# Mutational analysis of a minibinder against a DUF6036 domain-containing protein

The target is a DUF6036 domain-containing protein from Acidimicrobiia.

Target sequence: MEPLGGREIRDALLELAEKLSRRGVHGRLYIAGGAAMAMAHDTDKYTRDIDAAILEGHSAIISAVGEIAAERHWPRTWLNEQATAYMPTVADPHGRVILDHPALKVVVASREHMLAMKVRAARIADVADTRRLLRNLDLHRVEQVEALVERVFPGEPLGRRQREWLEQLCAASGAGAGDLGS

Starting minibinder sequence: NEDDEGLTPEERAAKRERRAKRQIREYIERMKGPRKKAEEEQAAQHAAMGFGEEDYQEELKRIARKFEQRPQIFLASLKRQLEREEEADRRREQ

A model of the two together, with the target as the first chain:
């Protein structure tokens, strides 16, 4: 499957909404990962699949996702439930509604929730996205990010690996001169 | 609703209950994939980046807690769906 840009993702979600409408059901989706970056930040980012959590309409959404996959010759996993594994349990008050169809409401993760999820994952592949989120949220110090992570994941502080990863990112953004004193 | 023609209210309720039980079983089975993928990603990071065994086991526990909590969210959604269907049936009978 070719990687999906924001327009292609939106077109597929509209078709999903139409299929749910014909079945007389209402669905709710929460989108994270690469698709959230592609849709929420007006970037040229592409993704191979949509990491989601289904909040309502589980069976109807799964069925319609399979129908779209067959019709478009896409993998059955073009929209999956992988965000379930890493999303916070608290509500996302700044989540962005990207589709509010009568049959389907789709919210992408806020910058705050995306940053917290990426910092917890602490993956090399996420460095560029994480730096973008730090800039967009005007966050520069580890302590600021730790406070945000505590709000998004209450009672789940960053581990040593995650903190060290974050320290490197925050130091790189503002501190080239600091290396001169060592 | 065409499939519901000729069914008594009791038969429709029983049909809804069987469907709900199937949906619960299917949800539990579907969650095995996302959980396995999350665990595999942690194992790969542990092997590649060399973070300590304690940190690795803590992340596995976080994954387990998430997947213990998710059925409750699903069940709440399913309950709301069933309540809407029951209300729709009552309106048809009026």
């Amino acid at each position: 499957m070719e990687p999906l840009g924001g327009r292609e993702i939106r077109d597929a979600l509209l078709e999903l909404a139409e299929k749910l409408s014909r079945r007389g059901v209402h669905g709710r989706l929460y989108i994270a990962g690469g698709a959230a970056m592609a849709m929420a930040h007006d970037t040229d980012k592409y993704t191979r699949d949509i990491d989601a959590a289904i909040l309502e309409g589980h069976s109807a959404i799964i069925s319609a996702v399979g129908e779209i996959a067959a019709e478009r010759h896409w993998p059955r996993t073009w929209l999956n439930e992988q965000a379930t594994a890493y999303m916070p349990t608290v509500a996302d008050p700044h989540g962005r509604v990207i589709l509010d169809h009568p049959a389907l409401k789709v919210v992408v993760a806020s910058r705050e929730h995306m940053l917290a999820m990426k910092v917890r994952a602490a993956r090399i592949a996420d460095v560029a996205d994480t730096r973008r989120l730090l800039r967009n949220l005007d966050l520069h110090r580890v302590e600021q990010v730790e406070a945000l992570v505590e709000r998004v994941f209450p009672g789940e502080p960053l581990g040593r690996r995650q903190r060290e990863w974050l320290e490197q990112l925050c130091a790189a953004s503002g501190a080239g001169a600091g290396d001169l004193g060592s | 609703n065409e499939d519901d023609e000729g069914l008594t209210p009791e038969e429709r309720a029983a049909k809804r209950e069987r469907r709900a039980k199937r949906q619960i079983r299917e949800y539990i089975e579907r969650m095995k994939g996302p959980r396995k993928k999350a665990e595999e990603e942690q194992a790969a990071q542990h092997a590649a980046m060399g973070f300590g065994e304690e940190d690795y086991q803590e992340e596995l526990k976080r994954i387990a807690r998430k997947f213990e909590q998710r059925p409750q969210i699903f069940l709440a959604s399913l309950k709301r769906q069933l309540e809407r269907e029951e209300e729709a049936d009552r309106r048809r009978e009026q």

All structures and outcomes described here are computed predictions, not experimental measurements.

(1) When binder Lys37, in helix 1, is mutated to His, predicted binding gets worse. The histidine still rests against target Gln82 and adds a hydrogen bond to it. However, binder Pro34 loses its packing and backbone hydrogen bond with Gln82, and binder Arg62 loses its salt bridge to target Glu156, which may outweigh the gain. The starting design remains the parent, the best design so far and the basis for the next variant.

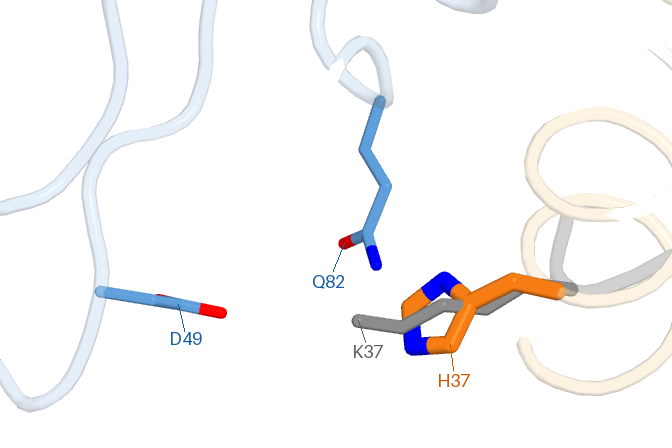
Lys37 to His near target Asp49 and Gln82, with the old side chain in gray, the new one in orange and target residues in blue. These views use one predicted model apiece and draw its polar contacts as dashes; a bond that most other predictions lack is treated as absent in the text.

(2) Modelling indicates that Phe74 to Tyr, in binder helix 2, hurts binding severely. The parent's phenylalanine lies against target His58, whereas the variant cannot be placed on the target with confidence. The added hydroxyl may be too bulky or too polar for this site.

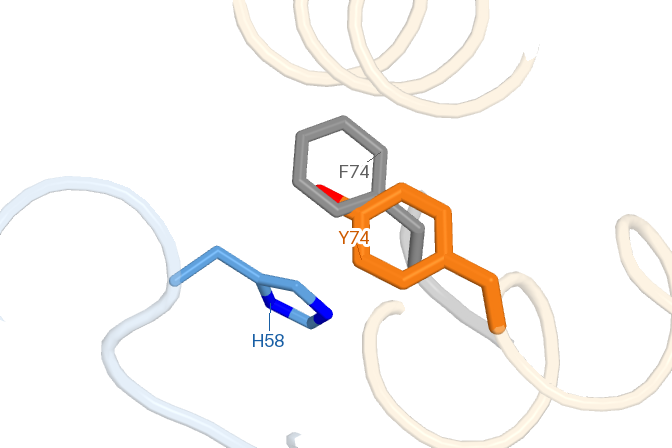
Phe74 to Tyr beside target His58.

(3) With Asp55 to Trp and Lys66 to Val, both in binder helix 2, predicted affinity probably stays level with the parent's. Trp55 packs against target Arg161, which the aspartate only grazed. Val66 trades a salt bridge with target Glu156 for packing on target Ala85, and binder Arg62 also loses its bridge to Glu156. New packing may offset the lost charge pairing, and the parent is retained.

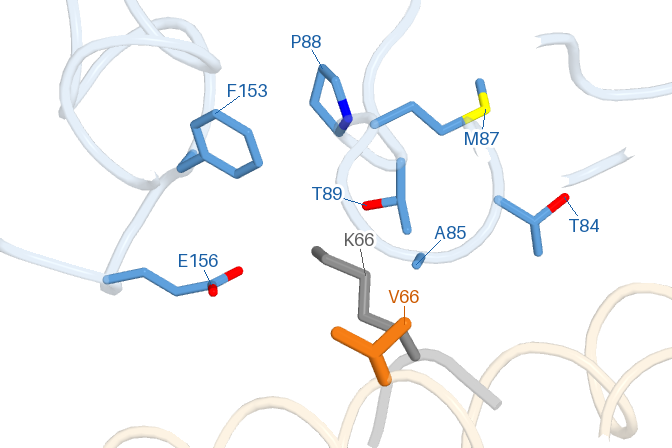
Lys66 to Val, with target residues including Ala85, Phe153 and Glu156.

(4) The variant combining Lys37 to His and His46 to Tyr in binder helix 1, modelled in complex with the target, is seemingly a much stronger binder. His46 had no stable contact, but Tyr46 packs against target Arg161 and hydrogen-bonds to target Gln162, as suits an aromatic ring with a polar tip. His37 keeps the packing on target Gln82. Binder Glu41 and Gln42 gain hydrogen bonds to target Tyr86, although binder Pro34 and Gln45 lose bonds to target Gln82 and Ala121, respectively. Because His37 alone was unfavorable, Tyr46 is the likelier source of the gain, but the two may act together. This variant becomes the parent.

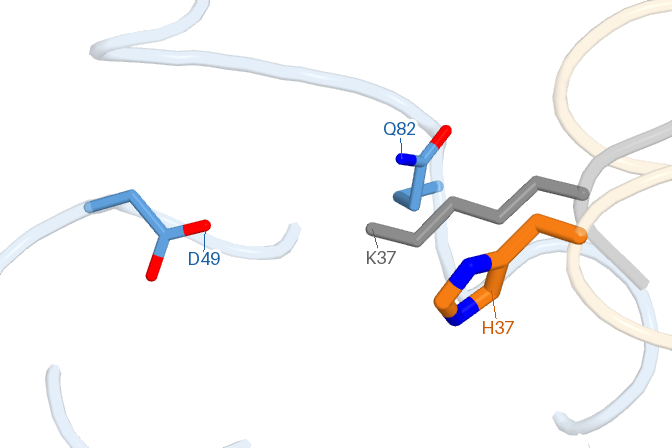
Lys37 to His in the double variant, near target Asp49 and Gln82.

(5) On mutation of Glu59 to Leu, in binder helix 2, computed binding gets far worse. The glutamate hydrogen-bonds to target Gln162, which a leucine side chain cannot do, and no reliable complex emerges. This position appears to need a polar group.

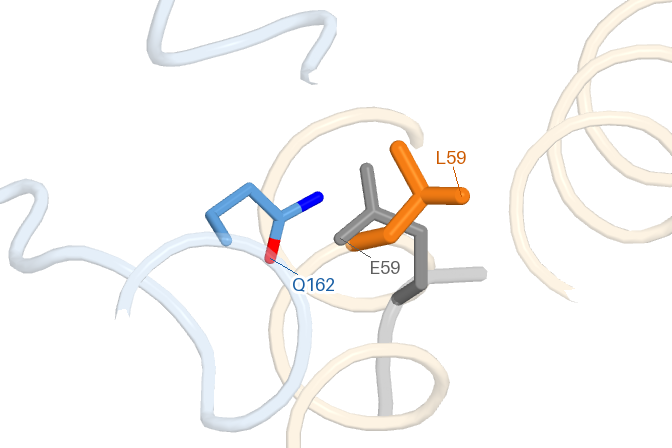
Glu59 to Leu near target Gln162, overlaid on the parent's pose.

(6) Glu41 to Asp and Gln45 to Met, evaluated together in binder helix 1, greatly hurt predicted binding. In the parent, Glu41 hydrogen-bonds to target Tyr86 and forms a salt bridge with target Arg123. Gln45 also packs on Arg123 and hydrogen-bonds to the backbone of target Ile124. Shortening the acid or removing the amide could each explain why the binding mode becomes uncertain.

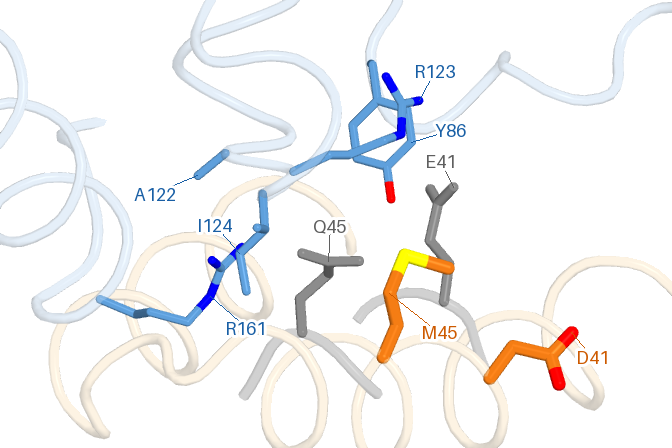
Glu41 to Asp and Gln45 to Met near target Tyr86, Arg123 and Ile124, overlaid on the parent's pose.

(7) The predicted affinity of the binder Glu41 to Trp variant probably sinks far below the parent's. No dependable placement is found. Tryptophan could in principle stack on target Arg123, but it forfeits the salt bridge, and its bulk may disrupt the hydrogen bonding at target Tyr86.

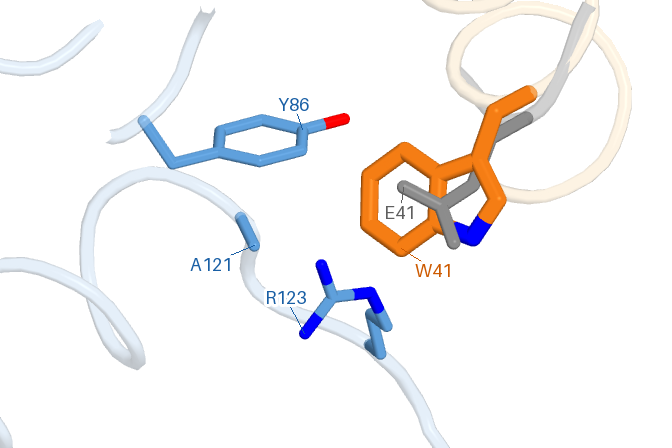
Glu41 to Trp near target Tyr86, Ala121 and Arg123, overlaid on the parent's pose.

(8) Modelled with the target, the variant carrying His37 to Lys and Gln45 to Glu in binder helix 1 is seemingly a weaker binder. Both new residues keep their predecessors' contacts: Lys37 with target Gln82, and Glu45 with target Arg123 and the Ile124 backbone. Binder Glu41 stops packing on Arg123, while binder Lys66 gains contact with target Phe153. These small shifts do not clearly explain the decline or assign it to either mutation.

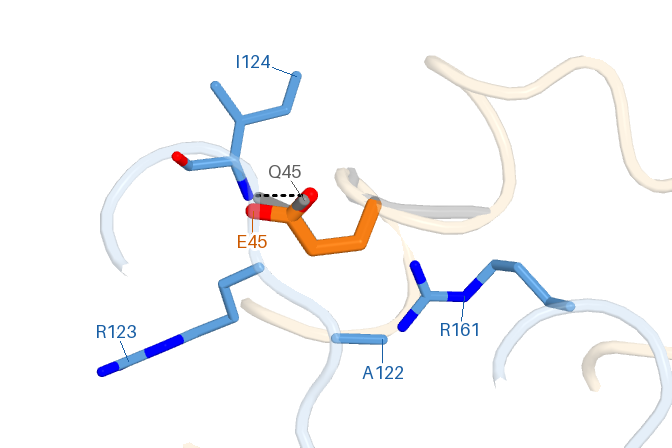
Gln45 to Glu among target Ala122, Arg123, Ile124 and Arg161.

(9) For Gln42 to Ile, in binder helix 1, predicted binding worsens. The glutamine hydrogen-bonds to target Tyr86, Arg161 and the Ala121 backbone, whereas isoleucine makes only glancing contact. Binder Tyr46 also loses its hold on target Arg161 and Gln162. Binder Gln45 and Glu59 form new interactions with Arg161, but these apparently cannot replace the network around the amide.

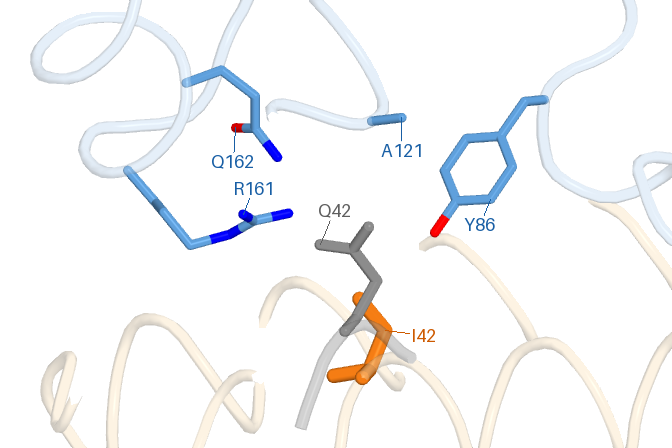
Gln42 to Ile among target Tyr86, Ala121, Arg161 and Gln162.

(10) Evaluation of Arg30 to Ile, in binder helix 1, indicates that it badly hurts predicted binding. The arginine packs against target Ile62, yet a hydrophobic replacement leaves the complex poorly defined. The short, β-branched isoleucine may lack the reach to cover this surface.

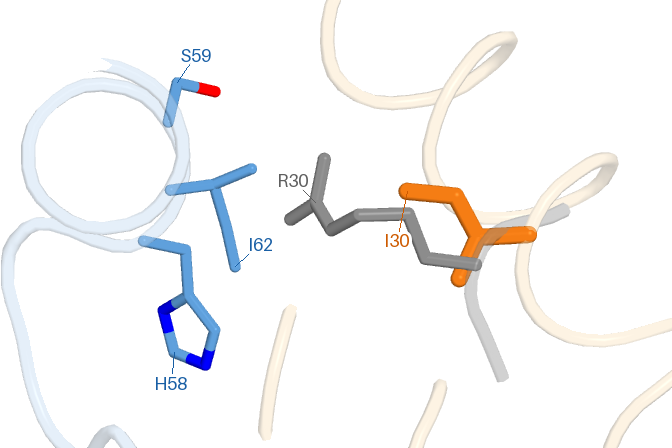
Arg30 to Ile near target His58, Ser59 and Ile62, overlaid on the parent's pose.

(11) The computed affinity of the binder Arg30 to Tyr variant probably rises above the parent's. Tyrosine keeps the contact with target Ile62, extends the packing to target His58 and Glu81, and hydrogen-bonds to the Glu81 backbone, although binder Met31 no longer touches Glu81. A long, flat side chain with a polar end seems to fill this site better than arginine or isoleucine. This variant becomes the parent.

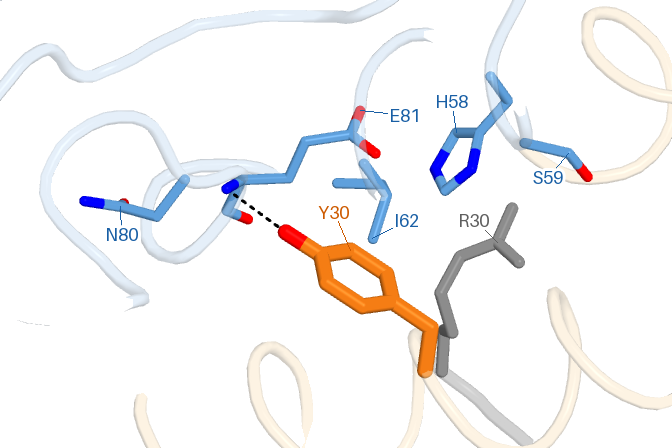
Arg30 to Tyr, with target residues including His58, Ile62 and Glu81.

(12) The variant with Tyr27 to His and Met31 to Leu in binder helix 1 appears, in the model, to be a weaker binder. His27 still meets target His58, but Leu31 loses methionine's contact with target Thr84. The hydrogen bond from binder Tyr30 moves off the backbone of target Glu81, and binder Pro34 leaves target Gln82. Packing in this patch may be looser, although neither mutation is tested alone.

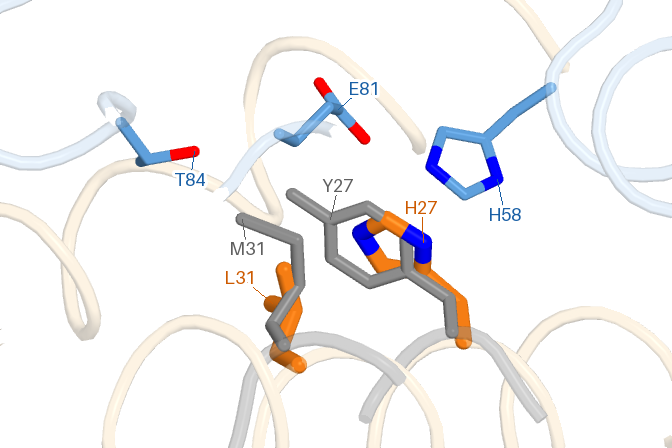
Tyr27 to His and Met31 to Leu near target His58, Glu81 and Thr84.

(13) With Leu82 to Ile, in binder helix 2, predicted binding stays about where it was. Neither side chain makes a lasting contact with the target, consistent with a conservative change away from the interface. The parent is retained.

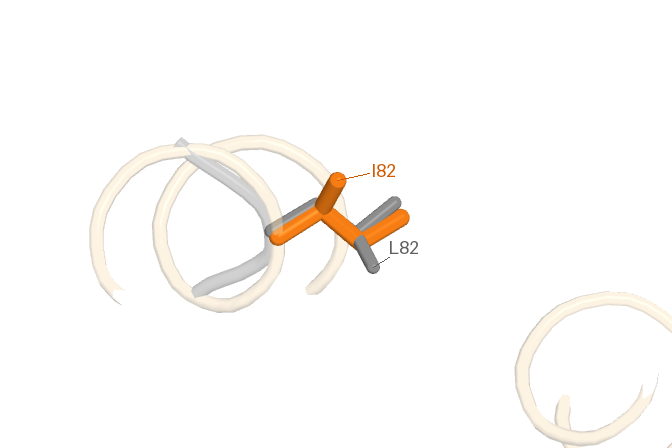
Leu82 to Ile, with no target residue close enough to be drawn.

(14) Assessed together, Ile63 to Ser and Arg70 to Gln in binder helix 2 sharply hurt modelled binding. In the parent, Arg70 lies across target Thr84 and hydrogen-bonds to the backbone of target Met87, while Ile63 only brushes target Ala85. The variant has no well-defined pose. Glutamine may be too short to replace the arginine, or serine may destabilize the binder's helix.

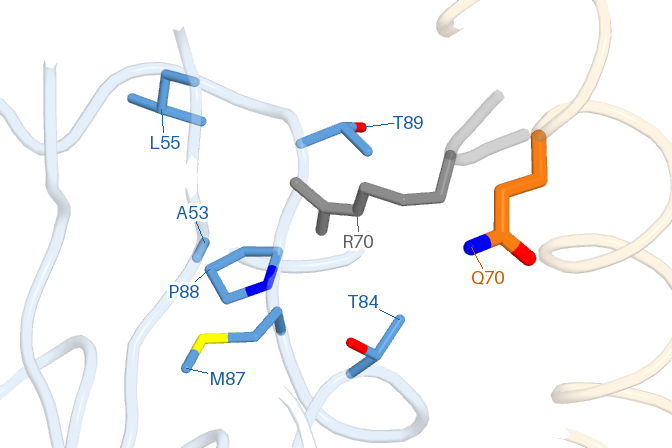
Arg70 to Gln, with target residues including Thr84 and Met87, overlaid on the parent's pose.

(15) With binder Glu41 to Asp alone, predicted affinity probably falls far below the parent's. No convincing complex forms, even though the charge is preserved. One methylene shorter, aspartate presumably cannot reach both target Tyr86 and Arg123. This mutation could therefore account for the outcome of variant 6, leaving the effect of binder Met45 unknown.

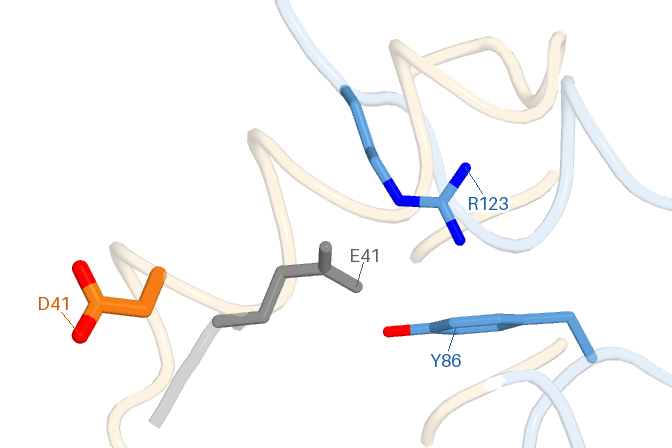
Glu41 to Asp near target Tyr86 and Arg123, overlaid on the parent's pose.

(16) In the modelled complex, the variant with Gln45 to Asn (binder helix 1) and Arg62 to Met (helix 2) is seemingly no different as a binder. Asn45 keeps its contacts with target Arg123 and the Ile124 backbone, adds a hydrogen bond to the target Ala122 backbone, and leaves target Arg161. Met62 removes a positive charge near target Arg120 and packs on target Tyr86. These gains may be cancelled by the loss of hydrogen bonds from binder Glu41 to Tyr86 and from binder Gln42 to Arg161. The parent is retained.

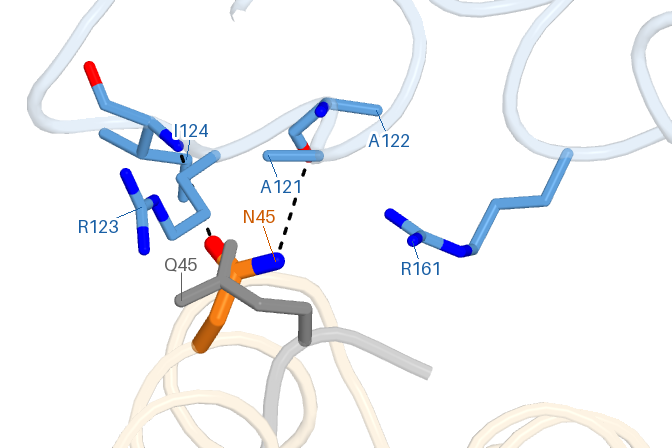
Gln45 to Asn, with target residues including Ala122, Arg123, Ile124 and Arg161.

(17) When binder His37 is mutated to Gln, predicted binding gets much worse. Glutamine still packs against target Gln82, and the only contact lost is the hydrogen bond from binder Gln45 to the target Ile124 backbone. The contacts do not account for so large an effect.

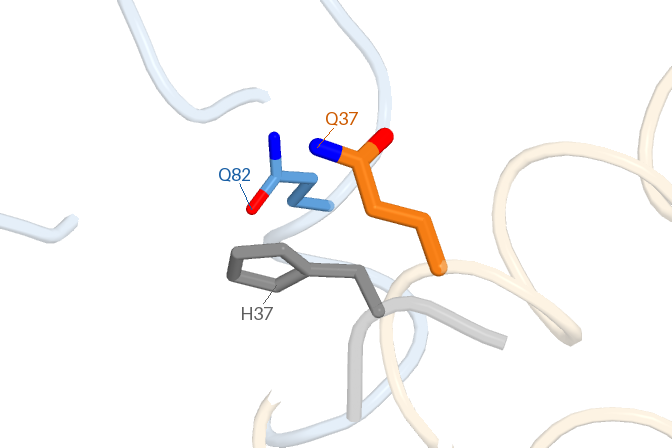
His37 to Gln beside target Gln82.

(18) Gln45 to Glu (binder helix 1) and Phe67 to Met (helix 2), evaluated as a pair, strongly hurt computed binding. The parent's Phe67 covers target Thr84 and Ala85, and its Gln45 contacts target Arg123, Ile124 and Arg161. The variant's placement is unresolved. Since Glu45 held its contacts in variant 8, loss of the aromatic ring is the likelier cause, though it is not isolated.

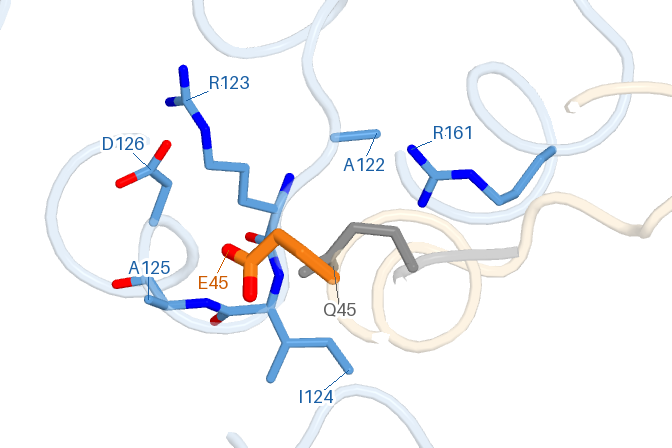
Gln45 to Glu, with target residues including Arg123, Ile124 and Arg161, overlaid on the parent's pose.

The best design overall is variant 11, which carries Arg30 to Tyr, Lys37 to His and His46 to Tyr. Its interface is modelled with confidence, and it is predicted to bind far better than the starting design.

Final sequence: NEDDEGLTPEERAAKRERRAKRQIREYIEYMKGPRKHAEEEQAAQYAAMGFGEEDYQEELKRIARKFEQRPQIFLASLKRQLEREEEADRRREQ

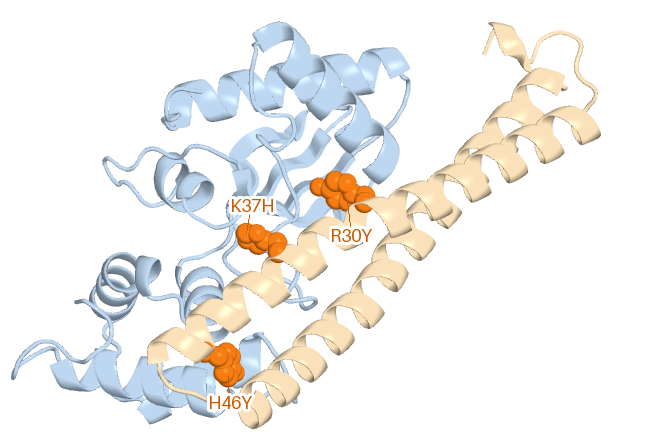
The final complex, with the target in pale blue, the binder in pale orange and side chains that differ from the start as orange spheres.

Against this target, the predictions favor tyrosines that combine packing with hydrogen bonding: binder Tyr30 against target His58, Ile62 and Glu81, and binder Tyr46 against target Arg161 and Gln162. Between these sites they favor polar side chains of sufficient reach, with binder Glu41 bridging target Tyr86 and Arg123, and binder Gln42 bonding to target Tyr86, Ala121 and Arg161. Histidine is preferred at binder position 37 once Tyr46 is present, and an amide at binder position 45 suits the target Ile124 backbone.

On binder helix 2, the predictions favor Glu59 facing target Gln162 and phenylalanine at position 74 against target His58. Paired mutations suggest, less firmly, keeping binder Phe67 and Arg70 along target Thr84, Ala85 and Met87, while binder positions 55, 62 and 66 appear more tolerant. The changes to avoid, on these predictions, are nonpolar replacements for binder Glu41, Gln42 or Glu59, a shorter acid at position 41, isoleucine at 30, glutamine at 37 and an added hydroxyl at 74.